Designing an antibody against a Methanoculleus DUF2769 protein

The surface this antibody covers is a patch of helices and loops on a DUF2769 domain-containing protein from Methanoculleus, mixing charged, aromatic and cysteine residues. Structures and changes in binding alike are computed here, not measured.

Target: MEKFEEIMRNMQRISPEEREKILEEEGRKCICGECPVYNACAKNAHEGFFCAWGKSFVCITSEEEEKCICPDCPVMADWGMKHIYHCTRGEERAQWFDQQIRK

Starting antibody Fv: VH: EVQLVESGGGVVQPGGSLRLSCAASGFTIREYPMHWVRQAPGKGLEWVSVIGRYASPTYYADSVKGRFSISRDDSKNSLYLQMNSLRTEDTALYYCAKEPEGEPFHPWGNGGAMDVWGQGTTVTVSS VL: QSVLTQPPSASGTPGQRVTISCSGSSSLIEDGYVNWYQQLPGTAPKLLIYSNDNRPSGVPDRFSGSKSGTSASLAISGLQSEDEADYYCAAEDDSRQVVFGGGTKLTVL

Here is the predicted structure of the unmutated complex.
């Protein structure tokens, strides 16, 4: 079982209060706002934590995917995430599902 | 105890180079954005540069862009500023500074706030 | 564009309330997060207020921050002689650069 899958299953078994506390701790580690592609539109819309909450609605359409800092993000490491460009391609679970469909 | 100690200042001629160091203790430097801020004698504060957490994106003031380079060595828990092509207007007291812990899901909400400062190191650029 | 404007000086007498203004663009102030620093003579700056109105631990509650539109204010109530210092506002612009105001020299008479 992949680390991400195990963590997601364990999150379903704990109380909503415990889940919220874990997500708050992880949210403080989020570096999305420091990324070169992060812009004023996303800041003003309070977008972030794309790896868990989903891609940017309309604000981030950057072509510069080679500049992605997700590989260095502590949230990815903590959760065993494998995908990148969450801000334009979707959260980890969605990209994992898309990968399974294509195979 | 959280502390920052700058070093490496000195007197150099215009066109010269100098490397400033900032030793951090009491916290892990890569977990916080780190800044350089300078203050010319008798003048106000002028922001110079920032290096972000973990991923290390860097940003510079227009006045130093292309001449200065900020970097971090996580194994030494230290911040650096490489200053090249120095000019007389770069004469200042140089501080390093740490940002506080970010708010959940909104780390830019600090607006570049700097809660811990060193005492500074003096750079003098003169003929 | 990326400029924060402060009065160059301010003054008050012990026990009074003094305000220091900081004006700038909507992106710096209205949509932004304003920080305030105190710099005593010969010392490094000290963070007084962050994110518009939050006080770090150890800063007396007689220091307060506020903003309205494109103007931010630092208020100092119960003015004391040790409050004589330079005060700077700061904010981050859309290019991730930090902008400091020019500073306000506060004199306590």
């Amino acid at each position: 079982m992949e680390k991400f899958e195990e963590i997601m299953r364990n999150m379903q078994r704990i109380s909503p209060e415990e889940r919220e506390k874990i997500l708050e701790e992880e949210g403080r580690k989020c570096i999305c706002g420091e990324c070169p592609v992060y812009n004023a539109c996303a800041k003003n819309a309070h977008e972030g934590f794309f790896c868990a909450w989903g891609k940017s609605f309309v604000c981030i359409t950057s072509e510069e995917e080679e500049k992605c800092i997700c590989p260095d993000c502590p949230v990815m490491a903590d959760w065993g995430m494998k995908h990148i460009y969450h801000c334009t391609r979707g959260e980890e679970r969605a990209q994992w599902f898309d990968q399974q469909i294509r195979k | 105890e959280v502390q920052l100690v700058e070093s490496g200042g000195g007197v150099v001629q215009p066109g010269g180079s100098l490397r400033l160091s900032c030793a951090a203790s009491g916290f892990t430097i890569r977990e916080y954005p780190m800044h350089w801020v300078r203050q010319a004698p008798g003048k106000g504060l002028e922001w110079v540069s920032v290096i972000g957490r973990y991923a290390s994106p860097t940003y510079y003031a227009d006045s130093v862009k292309g001449r200065f380079s900020i970097s971090r060595d996580d194994s030494k828990n230290s911040l650096y500023l490489q200053m090249n092509s120095l000019r007389t207007e770069d004469t200042a007291l140089y501080y390093c500074a740490k940002e506080p812990e970010g708010e959940p899901f909104h780390p830019w909400g600090n607006g570049g706030a700097m809660d811990v400062w060193g005492q500074g190191t003096t750079v003098t650029v003169s003929s | 564009q990326s400029v924060l404007t402060q009065p160059p000086s301010a003054s008050g007498t012990p026990g009074q309330r003094v305000t220091i203004s900081c004006s700038g663009s909507s992106s710096l102030i209205e949509d932004g997060y304003v920080n305030w620093y105190q710099q005593l003579p010969g010392t490094a700056p000290k963070l007084l207020i962050y994110s518009n109105d939050n006080r770090p631990s150890g800063v007396p509650d007689r220091f307060s921050g506020s903003k309205s539109g494109t103007s931010a204010s630092l208020a100092i109530s119960g003015l004391q002689s040790e409050d004589e210092a330079d005060y700077y506002c700061a904010a981050e612009d859309d290019s991730r650069q930090v902008v400091f105001g020019g500073g306000t020299k506060l004199t306590v008479l």

Numbering is sequential along each chain, not an antibody scheme. Residues marked heavy or light are the antibody's; all others are the target's.

Trial 1. Problem: Heavy Pro57, in CDR-H2, rests against Glu34. What does heavy P57Y do? Solution: The variant is expected to be a weaker binder. No reliable pose emerges, so crowding by the larger ring is only a guess.

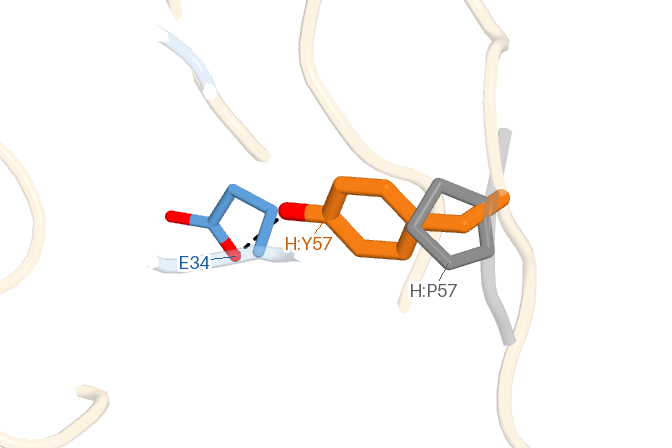
Heavy P57Y beside Glu34, with the old side chain gray, the new one orange and target residues blue. In every panel, a dashed line is a polar contact in that particular model; only those that persist from model to model count as bonds in the text.

Trial 2. Problem: Heavy Tyr54 lies on Pro74, and heavy Gly102 grazes Arg28. How does heavy Y54F+G102R fare? Solution: Weaker binding is expected. The pose is uncertain, though placing one arginine near another may be unfavorable.

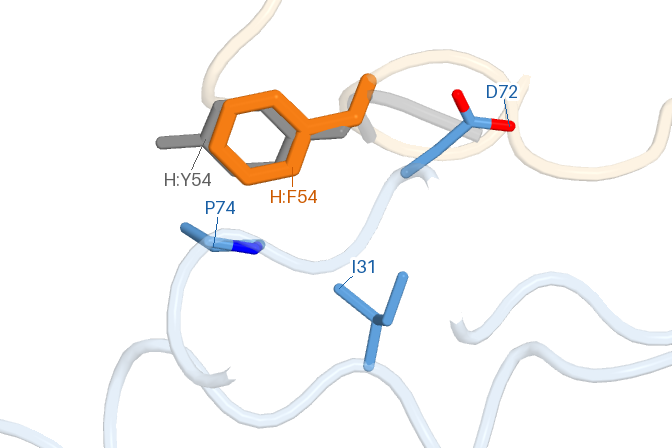
Heavy Y54F near Ile31, Asp72 and Pro74, overlaid on the earlier pose.

Trial 3. Problem: Heavy Pro57 touches Glu34, while heavy Gly109 has no lasting contact. What follows from heavy P57I+G109R? Solution: This is expected to be a stronger binder, and it becomes the current lead. Heavy Ile57 reaches Pro36 and Ile69, and heavy Arg109 brushes His46. Nonpolar packing plausibly helps, but neither substitution is tested alone.

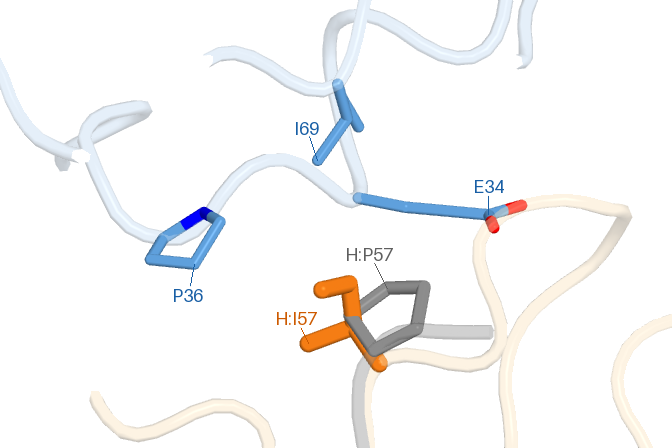
Heavy P57I with Glu34, Pro36 and Ile69.

Trial 4. Problem: In CDR-H3, heavy Pro104 meets Glu24 and Arg28. Heavy Phe105 lies against Leu23, Glu24, Gly27, Phe49 and Trp53, with a backbone hydrogen bond to Gly27. Light Glu92 and light Asp94 skim Lys43, the latter also Ala40. What of heavy P104I+F105K with light E92D+D94K? Solution: Expect a weaker binder. Heavy Ile104 only grazes Arg28, and the other new residues make no stable contact. Vacating the largely hydrophobic patch is a likely cost.

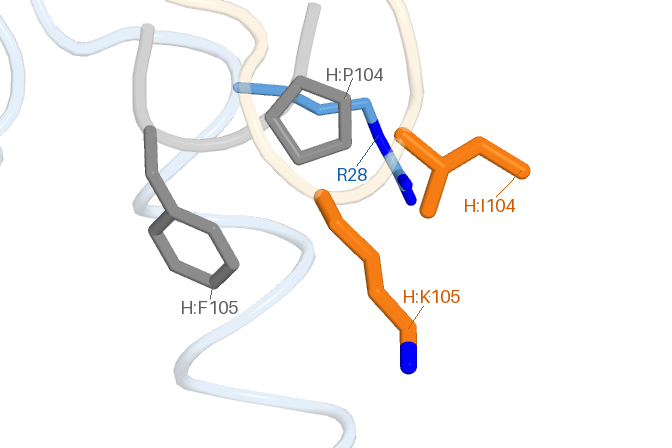
Heavy F105K+P104I near Arg28, with the old binder overlaid on the new pose.

Trial 5. Problem: Heavy Ile57 contacts Pro36 and Ile69, heavy Pro104 contacts Glu24 and Arg28, and light Gly32 brushes Lys43. Light Arg96 hydrogen-bonds to the backbone of Gly33, Cys35 and Tyr38. How does heavy I57F+P104W with light G32L+R96I compare? Solution: A much weaker binder is expected, with no dependable pose. Added bulk or the loss of the arginine's hydrogen bonds could be responsible.

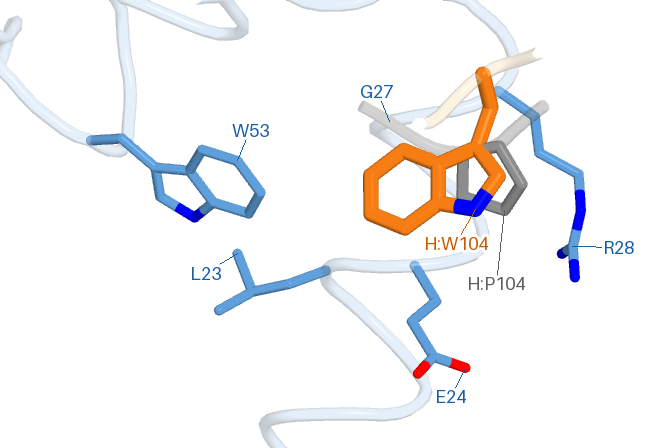
Heavy P104W among Leu23, Glu24, Gly27, Arg28 and Trp53.

Trial 6. Problem: Heavy Tyr54 covers Pro74, and heavy Phe105 covers the patch around Phe49 and Trp53. What happens with heavy Y54K+F105V? Solution: The expectation is a far weaker binder. No pose is convincing, but removing both rings probably sacrifices packing.

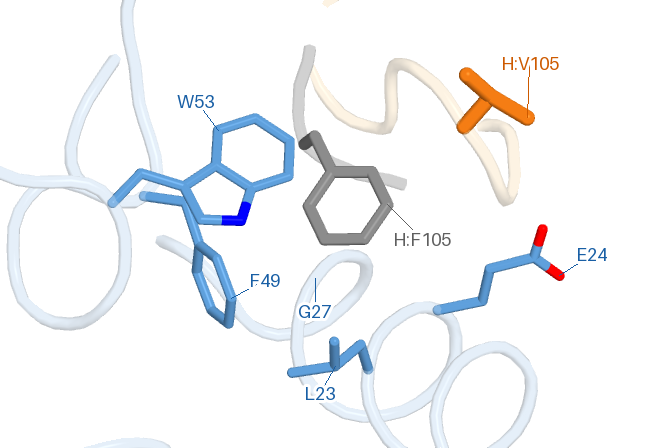
Heavy F105V near Leu23, Phe49 and Trp53, overlaid on the earlier pose.

Trial 7. Problem: Heavy Pro104 sits against Glu24 and Arg28. What does heavy P104K bring? Solution: It is expected to be a weaker binder. The lysine forms a salt bridge with Glu24 but approaches the positive Arg28, which heavy Glu101 stops packing against. Repulsion, or losing proline's rigidity, may outweigh the bridge.

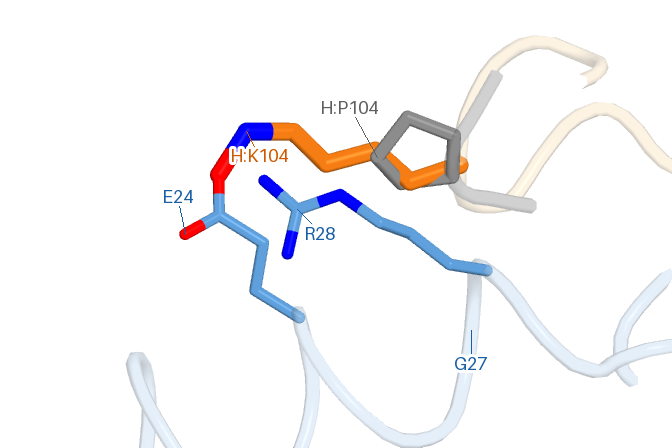
Heavy P104K with Glu24, Gly27 and Arg28.

Trial 8. Problem: Heavy Phe105 spans Leu23, Glu24, Gly27, Phe49 and Trp53. How does heavy F105M do there? Solution: Binding is expected to weaken. Methionine keeps the backbone bond and most neighbors, but no longer packs against Gly27. A flat ring seems to fit better than a flexible chain.

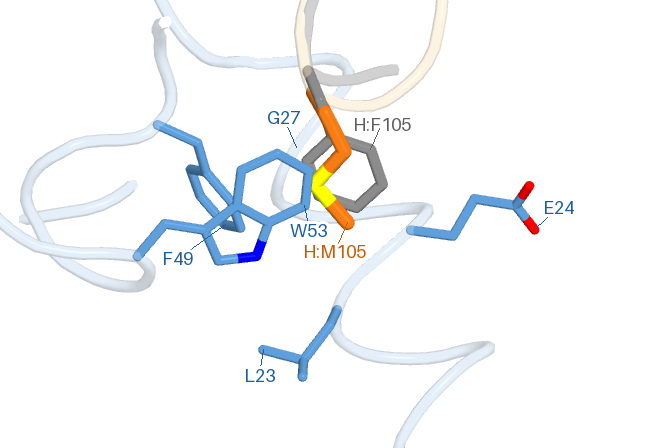
Heavy F105M with Leu23, Gly27, Phe49 and Trp53.

Trial 9. Problem: Heavy Gly52, in CDR-H2, hardly reaches Glu34. What comes of heavy G52K? Solution: A stronger binder is expected, and this is now the current lead. The lysine lies against Glu34, and heavy Pro107 gains contact with Arg28, although light Arg96 loses its bond to Gly33. Positive charge may suit the acidic neighbor, even without a modelled salt bridge.

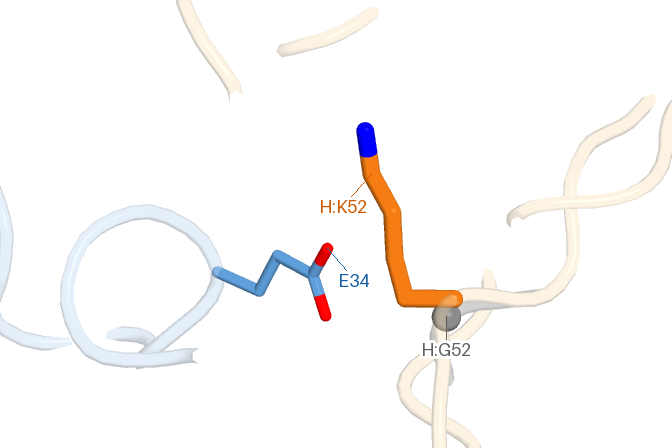
Heavy G52K beside Glu34.

Trial 10. Problem: Heavy Tyr54 touches Pro74, heavy Ala55 touches Ile69 and Asp72, and heavy Glu101 and heavy Pro104 both meet Arg28. What about heavy Y54T+A55S+E101P+P104F? Solution: This is expected to be a much weaker binder. Both loops change and no trustworthy pose remains, so the cause cannot be located.

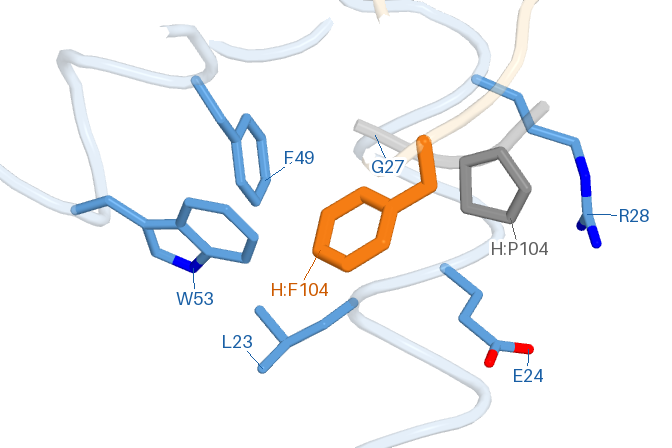
Heavy P104F near Glu24, Arg28, Phe49 and Trp53.

Trial 11. Problem: Heavy Ser56 has no regular partner, heavy Phe105 occupies its patch, light Asp31 skims Lys43 and Asn44, and light Arg96 bonds to the backbone of Cys35 and Tyr38. Where does heavy S56G+F105Y with light D31G+R96F lead? Solution: The result is expected to be a weaker binder. Heavy Tyr105 hydrogen-bonds to Glu20 but leaves Gly27, while light Phe96 merely rests on Glu34. Its ring cannot replace arginine's hydrogen bonds, which may explain the loss.

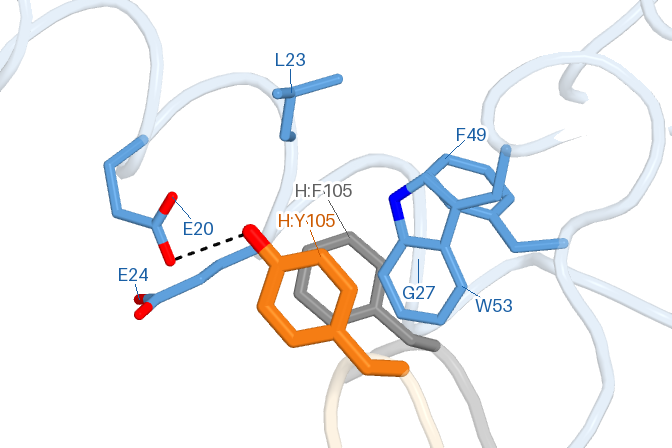
Heavy F105Y with Glu20, Leu23, Glu24, Phe49 and Trp53.

Trial 12. Problem: Heavy Phe105 nestles against Leu23, Phe49 and Trp53, beside Glu24. What is the effect of heavy F105E? Solution: Here a weaker binder is expected. The glutamate makes no lasting contact, and heavy His106 loses its hold on His46 and Trp53. Negative charge probably suits neither the hydrophobic patch nor Glu24.

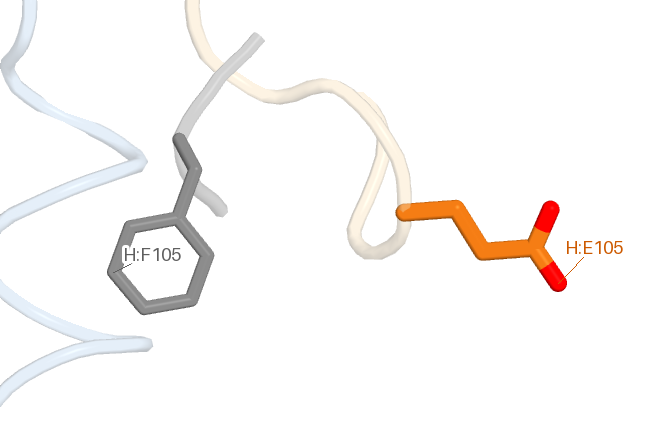
Heavy F105E, with the old binder overlaid on the new pose.

Trial 13. Problem: Heavy Ala55 contacts Ile69 and Asp72, and heavy Phe105 lies along Glu24 and Gly27. What does heavy A55H+F105Y change? Solution: It is expected to be a comparable binder, so the current lead stays. Both positions keep their partners, and heavy Tyr105 adds a hydrogen bond to the Glu24 backbone. Heavy Arg53 loses its backbone bond to Glu34, perhaps offsetting that gain.

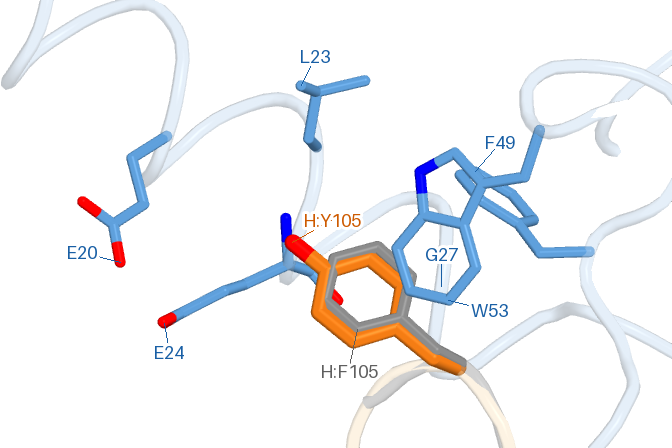
Heavy F105Y with Leu23, Glu24, Gly27, Phe49 and Trp53.

Trial 14. Problem: Heavy Tyr59 grazes Glu34, and light Tyr33 grazes His46. Heavy Pro104 and heavy Phe105 cover the stretch from Leu23 to Arg28. How does heavy Y59I+P104E+F105Y with light Y33V fare? Solution: Expect a far weaker binder. Heavy Ile59 and light Val33 make no stable contact, heavy Glu104 only skims Gly27 and Arg28, and heavy Tyr105 lacks Gly27 and Phe49. Since that tyrosine is tolerated in trial 13, the other substitutions are likelier causes.

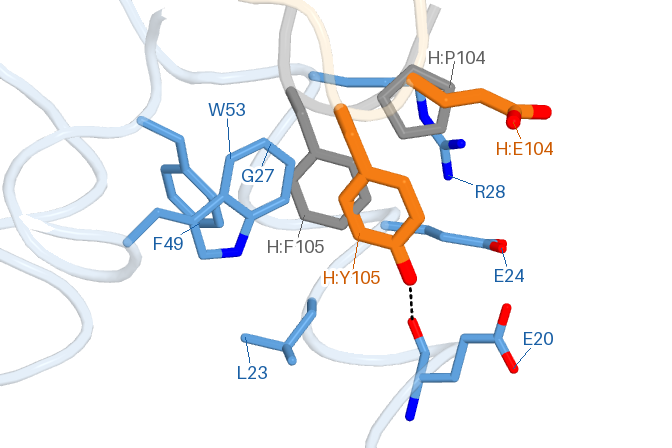
Heavy F105Y+P104E near Glu24, Gly27, Arg28 and Trp53.

Trial 15. Problem: Heavy Arg53 forms a salt bridge with Glu34 and bonds to the backbone of Arg28 and Cys30, while heavy Ala55 meets Ile69 and Asp72. What results from heavy R53I+A55L? Solution: Much weaker binding is expected, and no credible pose appears. Isoleucine cannot supply those polar links, a plausible though unisolated cause.

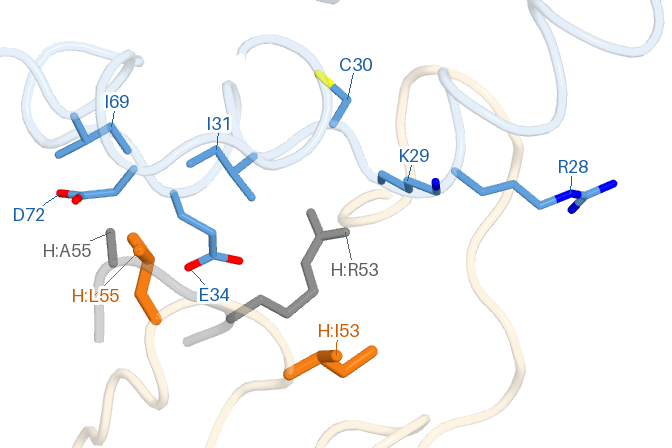
Heavy R53I+A55L near Arg28, Cys30, Glu34, Ile69 and Asp72.

Trial 16. Problem: Heavy Ile29, in CDR-H1, has no steady partner, and heavy Ala55 and heavy Phe105 sit as in trial 13. Heavy His106 bonds to the His46 backbone and touches Trp53. What of heavy I29F+A55H+F105Y+H106F? Solution: The variant is expected to be a stronger binder and becomes the current lead. Heavy His55 adds Ile31 packing and a hydrogen bond to Glu34, and heavy Phe106 lies against His46 and Trp53. Only heavy I29F+H106F separates this from trial 13. Heavy Phe29 stays off the target, so the new aromatic packing is the likelier explanation, though an indirect effect is possible.

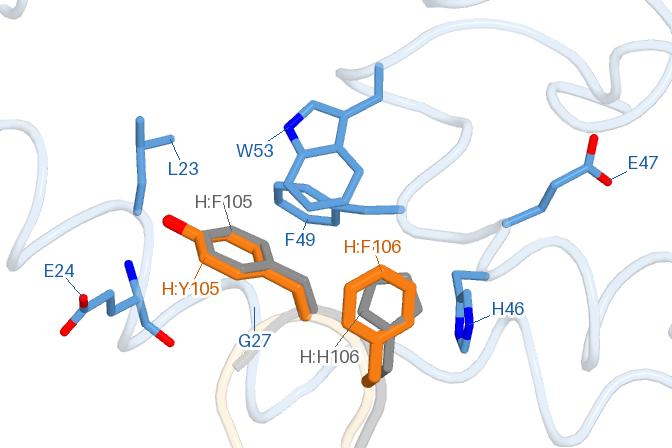
Heavy F105Y+H106F with Leu23, Glu24, His46, Phe49 and Trp53.

Trial 17. Problem: Heavy His55 bonds to Glu34 amid Ile31, Ile69 and Asp72, and heavy Ile57 touches Pro36. Heavy Glu103 skims Gly27 and Arg28, and light Tyr33 skims Lys43. How does heavy H55I+I57M+E103D with light Y33R compare? Solution: A far weaker binder is expected. Heavy Ile55 loses Glu34 and Ile69, and light Asp31 loses a backbone bond to Lys43. Those losses may matter, as may the positive charge of light Arg33.

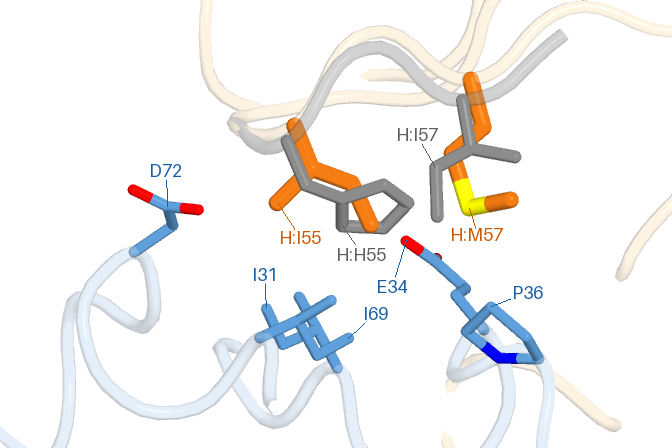
Heavy H55I+I57M with Ile31, Glu34, Pro36, Ile69 and Asp72.

Trial 18. Problem: Heavy Pro104 rests on Glu24 and Arg28, and heavy Pro107 on Arg28 and Cys30. What does heavy P104E+P107V do? Solution: It is expected to be a much weaker binder. Heavy Glu104 just brushes His46, and heavy Val107 moves to Tyr38. The shift suggests that the prolines hold CDR-H3 in shape.

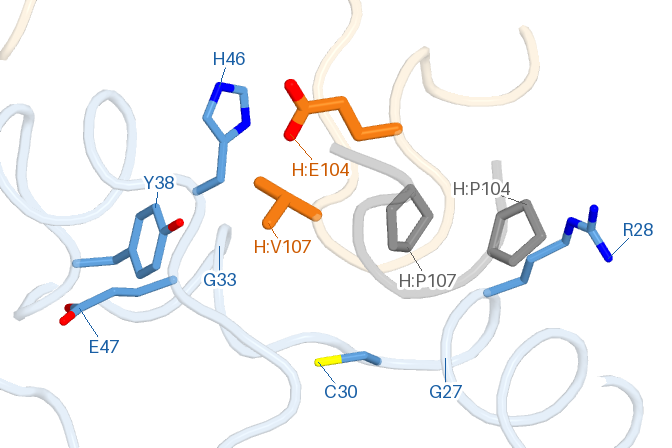
Heavy P107V+P104E near Arg28, Cys30, Tyr38 and His46.

The best design comes from trial 16 and carries heavy I29F+G52K+A55H+P57I+F105Y+H106F+G109R. It is expected to be a far stronger binder than the start, with a confidently modelled interface.

Final sequence: VH: EVQLVESGGGVVQPGGSLRLSCAASGFTFREYPMHWVRQAPGKGLEWVSVIKRYHSITYYADSVKGRFSISRDDSKNSLYLQMNSLRTEDTALYYCAKEPEGEPYFPWRNGGAMDVWGQGTTVTVSS VL: QSVLTQPPSASGTPGQRVTISCSGSSSLIEDGYVNWYQQLPGTAPKLLIYSNDNRPSGVPDRFSGSKSGTSASLAISGLQSEDEADYYCAAEDDSRQVVFGGGTKLTVL

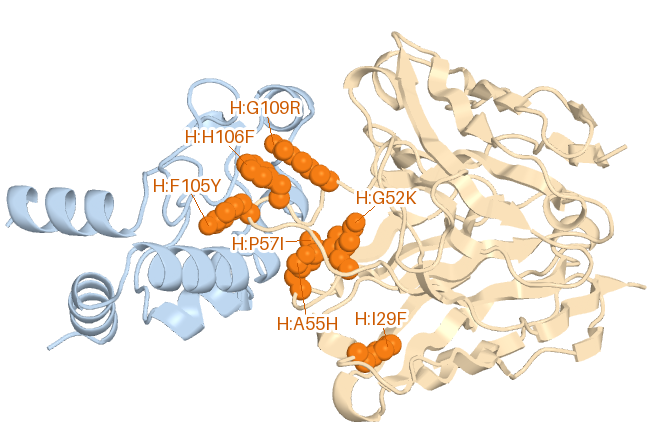
The final complex, with the target pale blue, the binder pale orange and side chains differing from the start as orange spheres.

What does this target want? In CDR-H3, the predictions favor phenylalanine or tyrosine at heavy 105, against Leu23, Phe49 and Trp53. The best design adds heavy Phe106 against His46 and Trp53, keeps heavy Pro104 and heavy Pro107 beside Arg28, and retains heavy Trp108, never varied, against Cys30, Cys32 and Tyr38.

Around Glu34, the predictions favor positive charge and hydrogen-bond donors: heavy Lys52, heavy Arg53, heavy His55 and light Arg96, with both arginines bonding to the target's backbone. Heavy Tyr54 and heavy Ile57 supply packing on Pro74 and Pro36. Many of these preferences rest on combined substitutions. The clearest choices to avoid, each tested alone, are tyrosine at heavy 57, lysine at heavy 104, and methionine or glutamate at heavy 105.